The target is a VOC family protein from Actinomycetes.

Target sequence: MRLYVPDADAVHRRAVEAGGTSVTKVTHLFFGDRVGRVRDPFGNLYWIQTHIEDVSEEELERRLADPEFVKAMEYVQSADFFPGRER

Starting nanobody binder, numbered sequentially: QVQLQESGGGLVQAGGSLRLSCAASGRQSNLYLRGWFRQAPGKEREFVTAIGSSKGPTNYADSVKGRFTISRDNAKNTAYLQMNSLKPEDTAVYYCAGFSRTFGNQGRGSFYWGQGTQVTVSS

In silico complex, binder last:
């Protein structure tokens, strides 16, 4: 499930404090959004996303060549091997 | 919801050519930005090139400039990578990527990876 919220850092933190498990920490991505993943105690996976900045087409292309943004993109979409259904 | 599928990889001799294709399907598969990345064994995934919705390609990695050309066909929902003068160092899994601005009035971006296609360049 994907949640578009005003503050992904706060929502992710509160979900973990309420008993959820961080799958990926909230990360700034090349297109100006912050994205994190959390699993609730029932095993549901949530994508938590906030739009932080507008990024021009020229700047998007520049960021795609930046190894740190490439790592961020890989990290945020890394496999979640154990979804809650298996428990 | 968007699925990307690469094709056209294979084994080729140094100096040869290959053309990779990346077909997009699913809801909202009209992607704003299309890109190609590659990952050699034991290395991090690296940028190769990208093409936006405006005029033609604007950015290539230095290692492929003059040899690789990105293009897109919006009617077929497909991006292409023409690879010429291939070198053994071009050996990698090539991933296509896509970016869209999703609907709504909240967080805007969605980014997609393809599954990858192997390119092997023999010396």
């Amino acid at each position: 499930m994907r949640l578009y919220v005003p503050d992904a850092d706060a929502v992710h933190r509160r979900a973990v404090e309420a008993g959820g498990t961080s799958v990926t920490k909230v990360t700034h991505l090349f297109f100006g959004d912050r994205v994190g993943r959390v699993r609730d105690p029932f095993g549901n996976l949530y994508w938590i996303q906030t739009h932080i900045e507008d990024v021009s087409e020229e700047e998007l292309e520049r960021r795609l060549a930046d190894p740190e943004f490439v790592k961020a993109m890989e990290y945020v979409q890394s496999a979640d091997f154990f979804p809650g259904r298996e428990r | 919801q968007v699925q990307l599928q690469e094709s056209g990889g294979g084994l080729v001799q140094a100096g040869g050519s290959l053309r990779l294709s990346c077909a997009a399907s699913g809801r909202q598969s009209n992607l704003y930005l299309r890109g190609w990345f590659r990952q050699a064994p034991g290395k991090e995934r690296e940028f190769v090139t990208a093409i936006g919705s405006s005029k033609g390609p604007t950015n290539y990695a230095d290692s492929v400039k003059g040899r690789f050309t990105i293009s897109r066909d919006n009617a077929k929902n497909t991006a292409y990578l023409q690879m010429n003068s291939l070198k053994p160092e071009d050996t990698a899994v090539y991933y296509c990527a896509g970016f869209s601005r999703t609907f709504g009035n909240q967080g805007r971006g969605s980014f997609y990876w393809g599954q990858g296609t192997q390119v092997t360049v023999s010396s």

All structures and binding effects here are computed estimates, untested by experiment.

## Step 1

Problem: Binder Leu33 rests against target Glu61 and Leu64; Gly52, Ser100 and Gly107 make little or no contact. Is L33I/G52R/S100K/G107R predicted to raise binding?

Solution: It is, and this variant becomes the reference. Arg52 forms a salt bridge with target Glu61, and Arg107 with Asp54. Ile33 retains target Leu64, while Lys100 stays unengaged. Complementing the acidic surface plausibly helps, though no substitution is isolated.

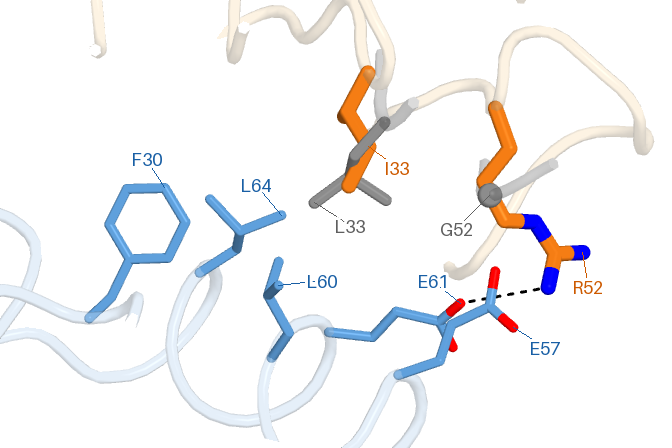
L33I/G52R near target Glu57, Glu61 and Leu64, with old side chains gray, new ones orange and target residues blue. Throughout, dashed lines are the polar contacts of just the one model drawn; the description keeps to bonds found in a majority of the models.

## Step 2

Problem: Arg108 contacts target Tyr4, and Gly109's backbone hydrogen-bonds to target Gln49. What happens to predicted binding with R108L/G109F?

Solution: It probably stays level, so the reference stands. Leu108 still meets target Tyr4. Phe109 trades the hydrogen bond for packing against target Phe31, perhaps an even exchange.

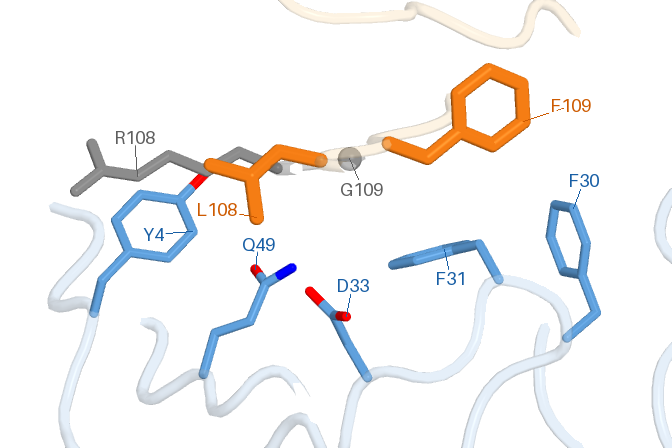
R108L/G109F near target Tyr4, Phe31 and Gln49.

## Step 3

Problem: Ser29 is unengaged, Tyr32 and Lys55 bond with target Glu57, and Phe111 lies against target Phe30, Phe31 and Met73. If built, would S29A/Y32V/K55T/F111A be expected to beat the reference?

Solution: Probably not; it would fall short. Val32 packs against target Glu57, Thr55 loses the salt bridge, and Ala111 leaves target Met73. Reduced hydrophobic burial at 111 may contribute.

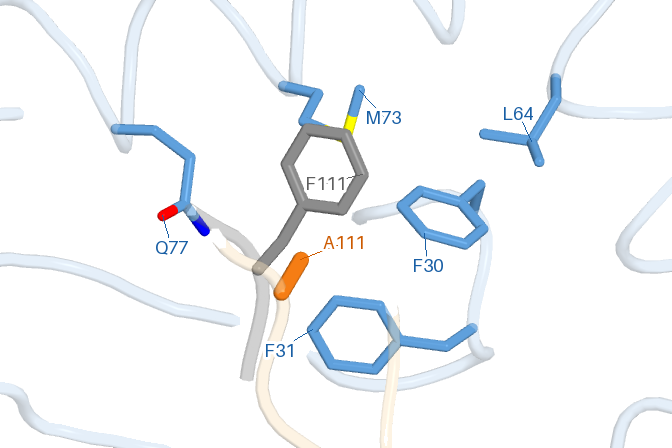
F111A near target Phe30, Phe31 and Met73.

## Step 4

Problem: Thr58 touches target Glu61, and Arg108 target Tyr4. Is T58R/R108I worth synthesizing if the goal is tighter predicted binding?

Solution: No, it is predicted to bind worse. Ile108 retains target Tyr4, but Arg58 finds no steady partner. Positive charge near an acidic helix apparently does not suffice.

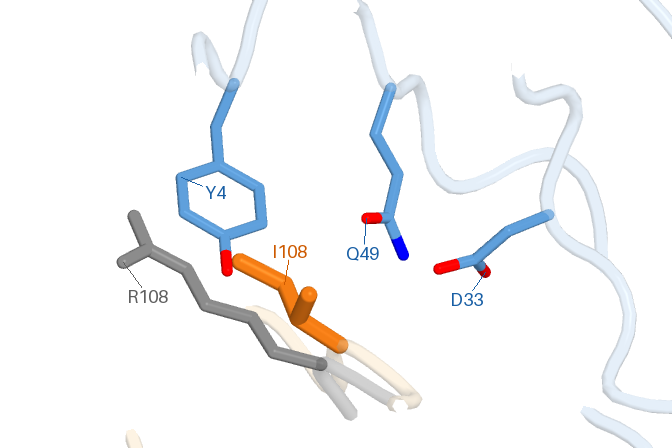
R108I near target Tyr4.

## Step 5

Problem: Phe99 nestles against target Phe30, Phe31 and Leu60, while Tyr112 grazes target Gln77. Is F99L/Y112L predicted to give the target a stronger partner?

Solution: No, a weaker one is predicted. Both leucines keep the same neighbors, so contacts offer little explanation. An aromatic ring at 99 may fill this hydrophobic patch better.

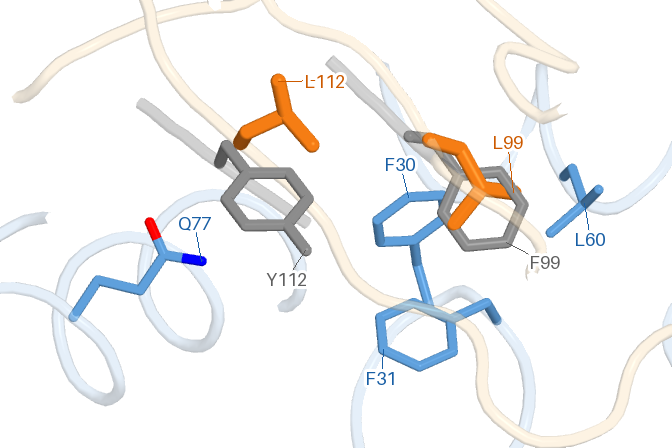
F99L/Y112L near target Phe30, Phe31, Leu60 and Gln77.

## Step 6

Problem: Thr58 contacts target Glu61 and Arg108 target Tyr4; Ser110 and Tyr112 are peripheral. Is it correct that T58A/R108E/S110G/Y112N outperforms the reference?

Solution: Incorrect; it is predicted to underperform. Ala58 disengages, Glu108 only brushes target Tyr4, and the other two remain peripheral. Lost packing and added negative charge are possible causes.

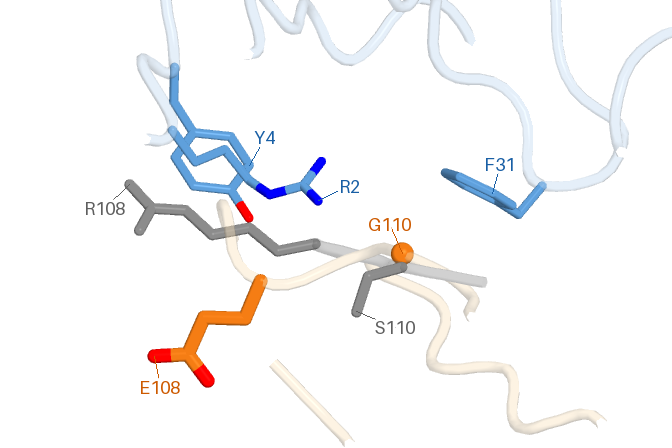
R108E/S110G near target Arg2, Tyr4 and Phe31.

## Step 7

Problem: Ser53 and Gly104 are unengaged, Thr58 touches target Glu61, and Arg107 meets target His51 and Asp54. Say whether S53W/T58A/G104Y/R107Y raises predicted binding.

Solution: It doesn't; predicted binding falls. Trp53, Ala58 and Tyr104 make no steady contact. Tyr107 keeps both neighbors and bonds to target His51 through its backbone, but forfeits the salt bridge, possibly at a cost.

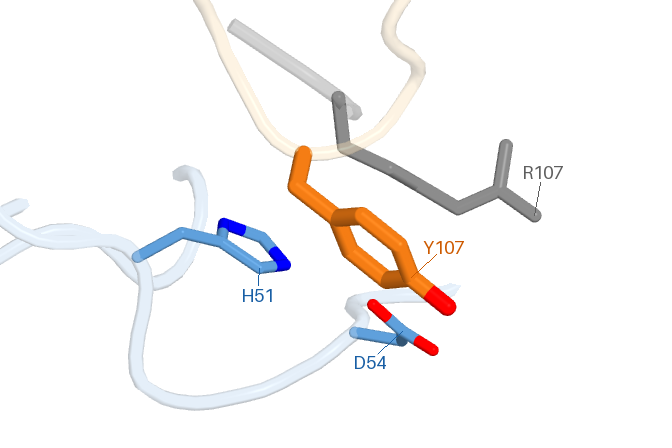
R107Y near target His51 and Asp54.

## Step 8

Problem: Ser110 skims target Arg2 and Phe31, while Phe111 contacts target Phe30, Phe31 and Met73. How does modeled binding respond to S110T/F111A?

Solution: It probably deteriorates. Thr110 remains marginal. Ala111 keeps those neighbors, but a methyl group presumably buries much less surface than a ring.

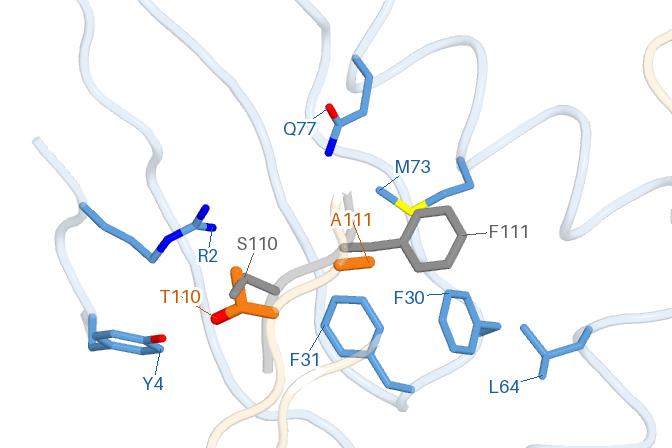
S110T/F111A near target Arg2, Phe30, Phe31 and Met73.

## Step 9

Problem: Binder Pro57 is unengaged, and Gln106 grazes target His51. Would P57S/Q106P be expected to beat the reference?

Solution: Probably not; it would fall short. Neither position gains contacts, but binder Lys55, Thr58 and Trp113 lose some. Removing one proline and adding another may reshape the loops.

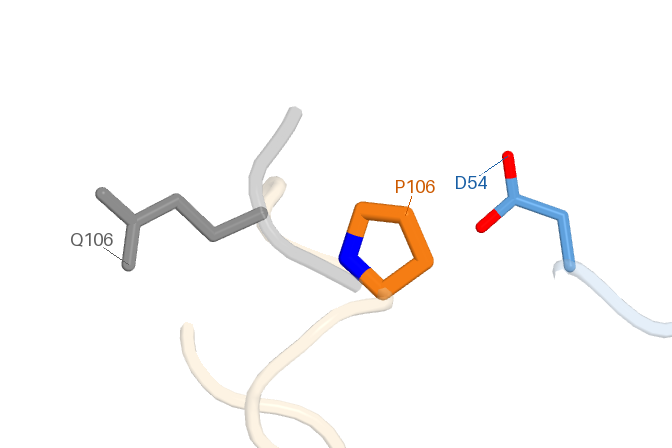
Q106P near target Asp54, with the old binder laid onto the new pose.

## Step 10

Problem: Gly109 bonds to target Gln49, and Phe111 covers target Phe30, Phe31 and Met73. Is G109Q/F111L worth making for a predicted gain in binding?

Solution: Probably not; predicted binding looks unchanged. Gln109 adds hydrogen bonds to target Asp33 and the Phe31 backbone. Leu111 retains target Phe30 and Met73, suggesting that leucine supplies enough bulk.

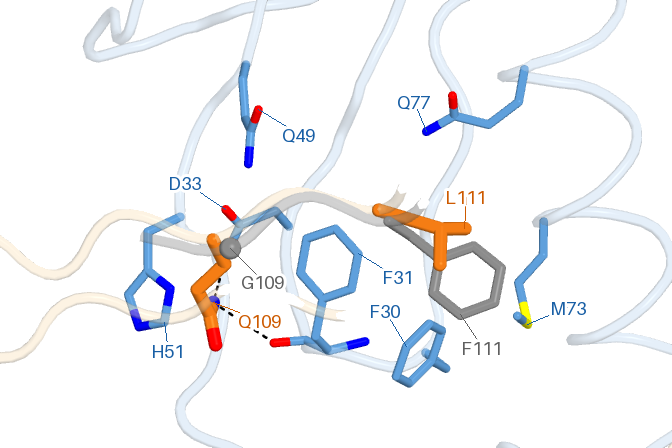
G109Q/F111L near target Phe30, Phe31, Asp33 and Met73.

## Step 11

Problem: Arg52 pairs with target Glu61, Phe99 fills the hydrophobic patch, Arg101 brushes target Val55 and Leu60, and Gly109 bonds to target Gln49. Is R52K/F99A/R101V/G109T expected to make a stronger partner?

Solution: No, a much weaker one is predicted. Lys52 bridges target Glu57 and Glu61, and Thr109 keeps its bond. However, Ala99 reaches only target Phe30 and Val101 disengages, making these two the likelier causes.

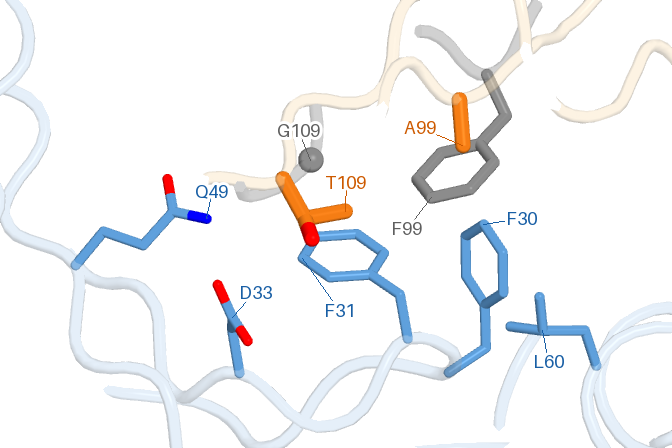
F99A/G109T near target Phe30, Phe31, Gln49 and Leu60.

## Step 12

Problem: Thr58 touches target Glu61, and Tyr112 grazes target Gln77. Is it correct that T58L/Y112F outperforms the reference?

Solution: Incorrect; predicted performance is on par. Both replacements preserve those contacts, which may explain the tie. Binder Arg52 switches its salt bridge from target Glu61 to Glu57.

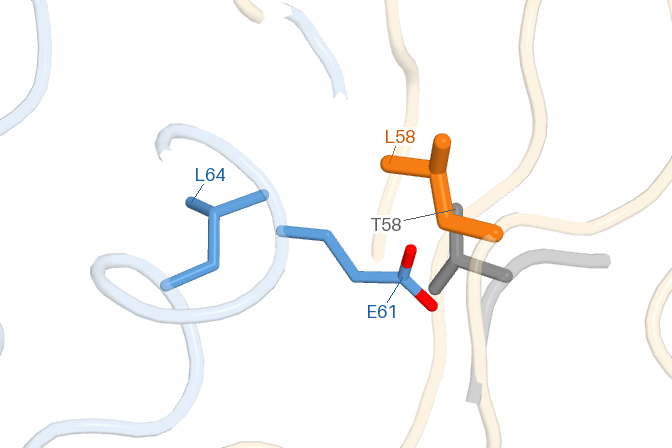
T58L near target Glu61 and Leu64.

## Step 13

Problem: Phe99 and Phe111 share target Phe30 and Phe31, Arg108 meets target Tyr4, and Tyr112 is peripheral. Say whether F99G/R108E/F111L/Y112M raises computed binding.

Solution: It doesn't; predicted binding drops sharply. Gly99 and Met112 lack steady contacts, and Glu108 hardly reaches target Tyr4. Since Leu111 was tolerated earlier, emptying position 99 is a leading suspect.

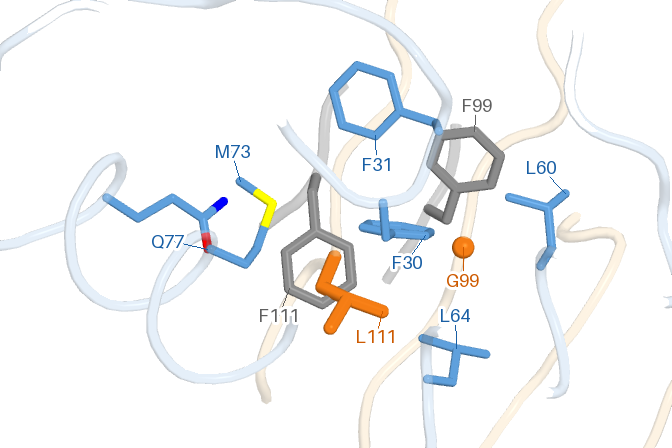
F99G/F111L near target Phe30, Phe31, Leu60 and Met73.

## Step 14

Problem: Arg52 pairs with target Glu61, and Phe111 contacts target Phe30, Phe31 and Met73. What happens to predicted binding with R52Y/F111L?

Solution: It probably stays level. Leu111 retains target Met73. Tyr52 packs against target Glu57 and Glu61 and hydrogen-bonds to the latter, which may make up for the salt bridge.

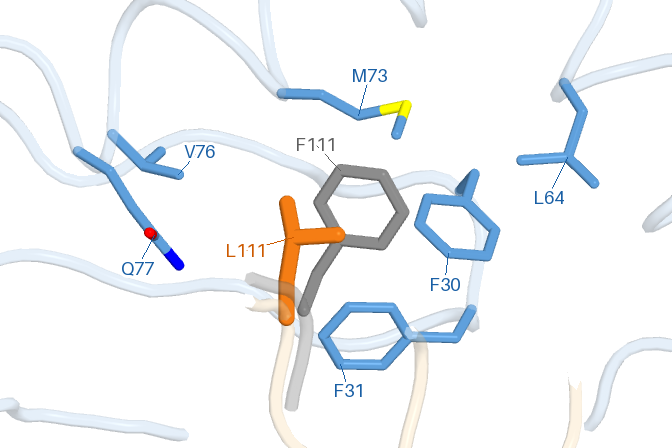
F111L near target Phe30, Phe31 and Met73.

## Step 15

Problem: Tyr32 hydrogen-bonds to target Glu57, and Ser110 skims target Arg2 and Phe31. Would Y32V/S110T be expected to beat the reference?

Solution: Most likely, yes, and it becomes the new reference. Val32 packs against target Glu57, Thr110 hydrogen-bonds to target Arg2, and binder Ile33 gains target Leu60 and Glu61, suggesting a snugger fit. Both substitutions appeared earlier alongside F111A, which may have masked a benefit.

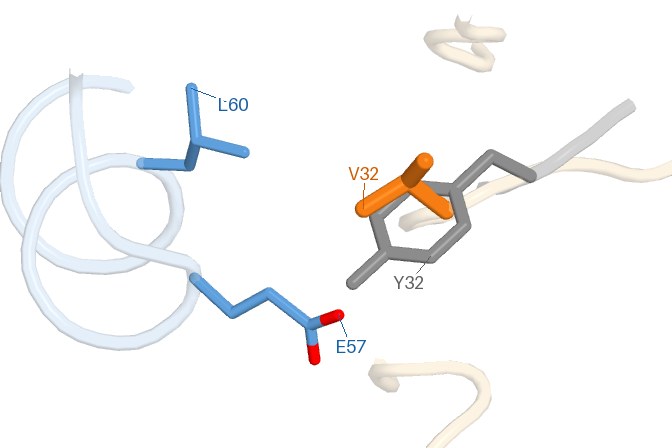
Y32V near target Glu57 and Leu60.

## Step 16

Problem: Asn59's backbone hydrogen-bonds to target Glu61, and Arg101 bonds to the backbone of target Val55. Is N59I/R101V worth synthesizing if the goal is tighter predicted binding?

Solution: No, it is predicted to bind far worse. Ile59 merely packs against target Glu61, and Val101, short and nonpolar, disengages. Losing both hydrogen bonds plausibly loosens the interface.

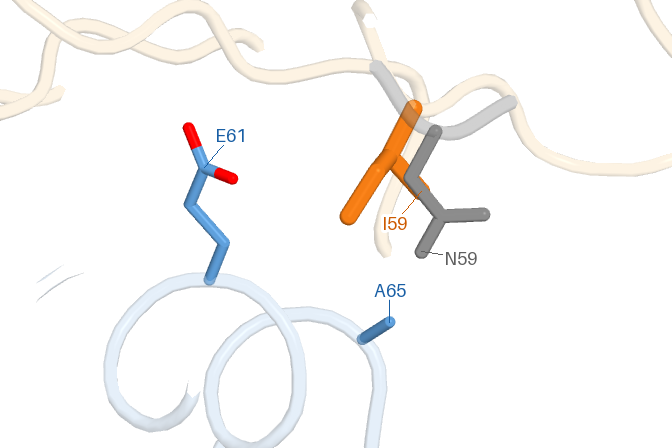
N59I near target Glu61 and Ala65.

## Step 17

Problem: Ile33 contacts target Leu60, Glu61 and Leu64; Ser53 grazes target Glu57; Arg108 and Thr110 engage target Tyr4 and Arg2, respectively. Is I33L/S53G/R108F/T110S predicted to make a stronger partner?

Solution: No, a weaker one is predicted. Phe108 spreads onto target Gln49, Thr50 and His51, but Gly53 disengages, Leu33 retains only target Leu64, and Ser110 loses target Arg2. The two reversions may outweigh the added packing.

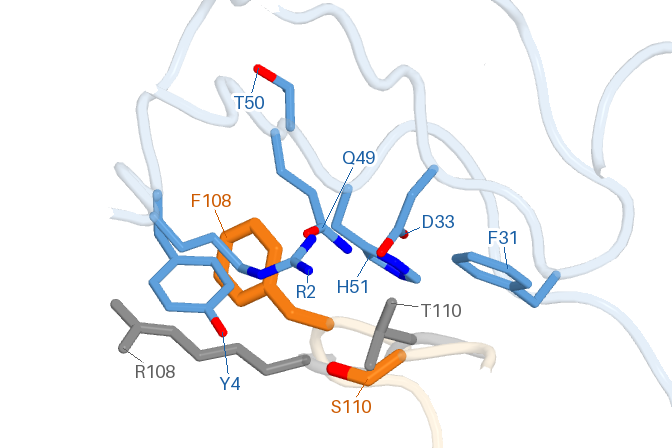
R108F/T110S near target Arg2, Tyr4, Gln49 and His51.

## Step 18

Problem: Arg52 pairs with target Glu61, which Thr58 brushes; Phe99 fills the hydrophobic patch; Thr110 bonds to target Arg2. Is it correct that R52D/T58S/F99G/T110G outperforms the reference?

Solution: Incorrect; it is predicted to underperform badly. The modeled placement is too uncertain to assign contacts. Repulsion between Asp52 and target glutamates, plus losing the ring at 99, could explain this.

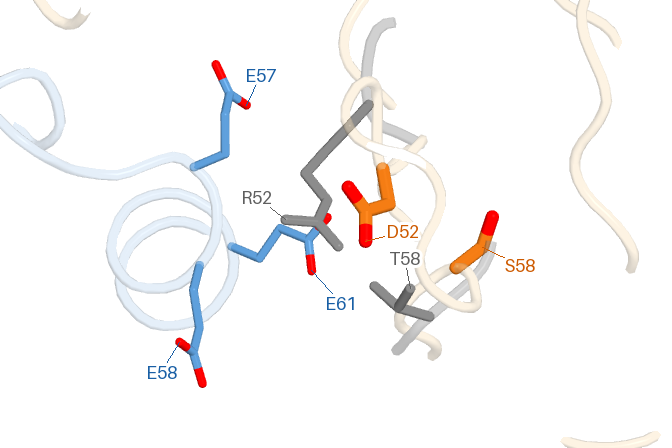
R52D/T58S near target Glu57, Glu58 and Glu61.

## Step 19

Problem: Arg52, Gly109 and Thr110 bond with target Glu61, Gln49 and Arg2, respectively. Phe111 contacts target Leu29, Phe30, Phe31, Met73, Val76 and Gln77. Say whether R52K/G109M/T110Y/F111W raises predicted binding.

Solution: It doesn't; predicted binding falls. Lys52 and Met109 keep their bonds, while Tyr110 swaps its hydrogen bond for broad packing. Trp111 gains target Leu64 but loses Leu29, Phe31 and Val76. Two enlarged neighbors may crowd the site.

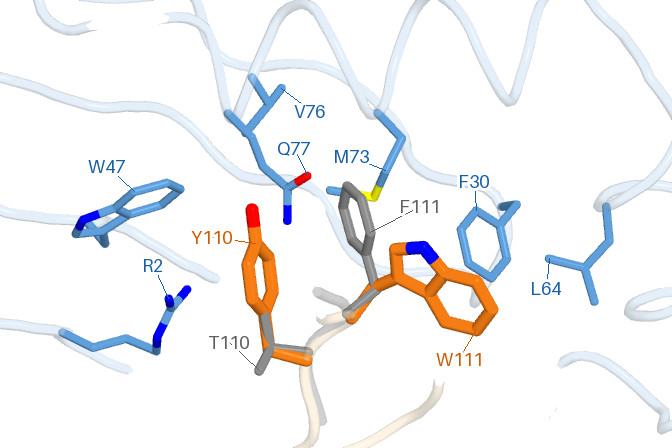
T110Y/F111W near target Arg2, Phe30, Trp47 and Met73.

## What the target wants

The best design comes from step 15. It carries Y32V/L33I/G52R/S100K/G107R/S110T and is predicted to bind far better than the start.

Final sequence: QVQLQESGGGLVQAGGSLRLSCAASGRQSNLVIRGWFRQAPGKEREFVTAIRSSKGPTNYADSVKGRFTISRDNAKNTAYLQMNSLKPEDTAVYYCAGFKRTFGNQRRGTFYWGQGTQVTVSS

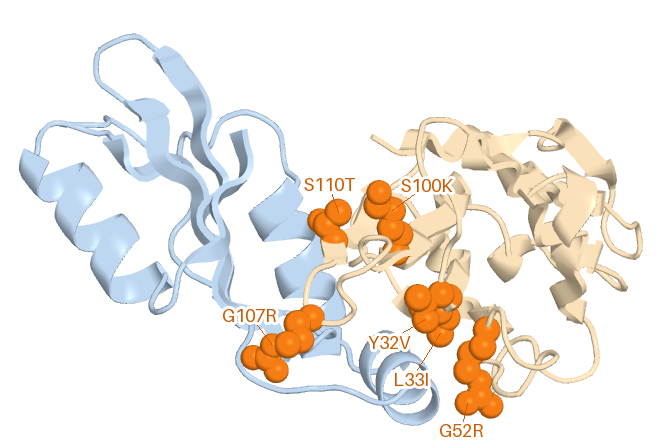
The final complex, with the target pale blue, the binder pale orange and substituted side chains as orange spheres.

Because substitutions always came in groups, individual preferences are inferences. The predictions favor hydrophobic cover around target Phe30, Phe31, Leu60 and Met73, with binder Phe99 and either phenylalanine or leucine at 111. Binder Val32 and Ile33 suit the helix spanning target Glu57 to Leu64. The binder's unchanged framework residues Phe37, Phe47 and Trp113 add packing, while binder Glu44 and Arg45 pair with target Lys71 and Glu74.

Around this core, the predictions favor binder Arg52 facing target Glu61 (tyrosine is tolerated), Arg107 facing target Asp54, Thr110 facing target Arg2, and the hydrogen bonds of binder Asn59 and Arg101. Position 109 accepts varied side chains. The predictions disfavor shrinking 99, alanine at 111, valine at 101, acidic residues at 52 or 108, and bulky aromatics added together at 110 and 111.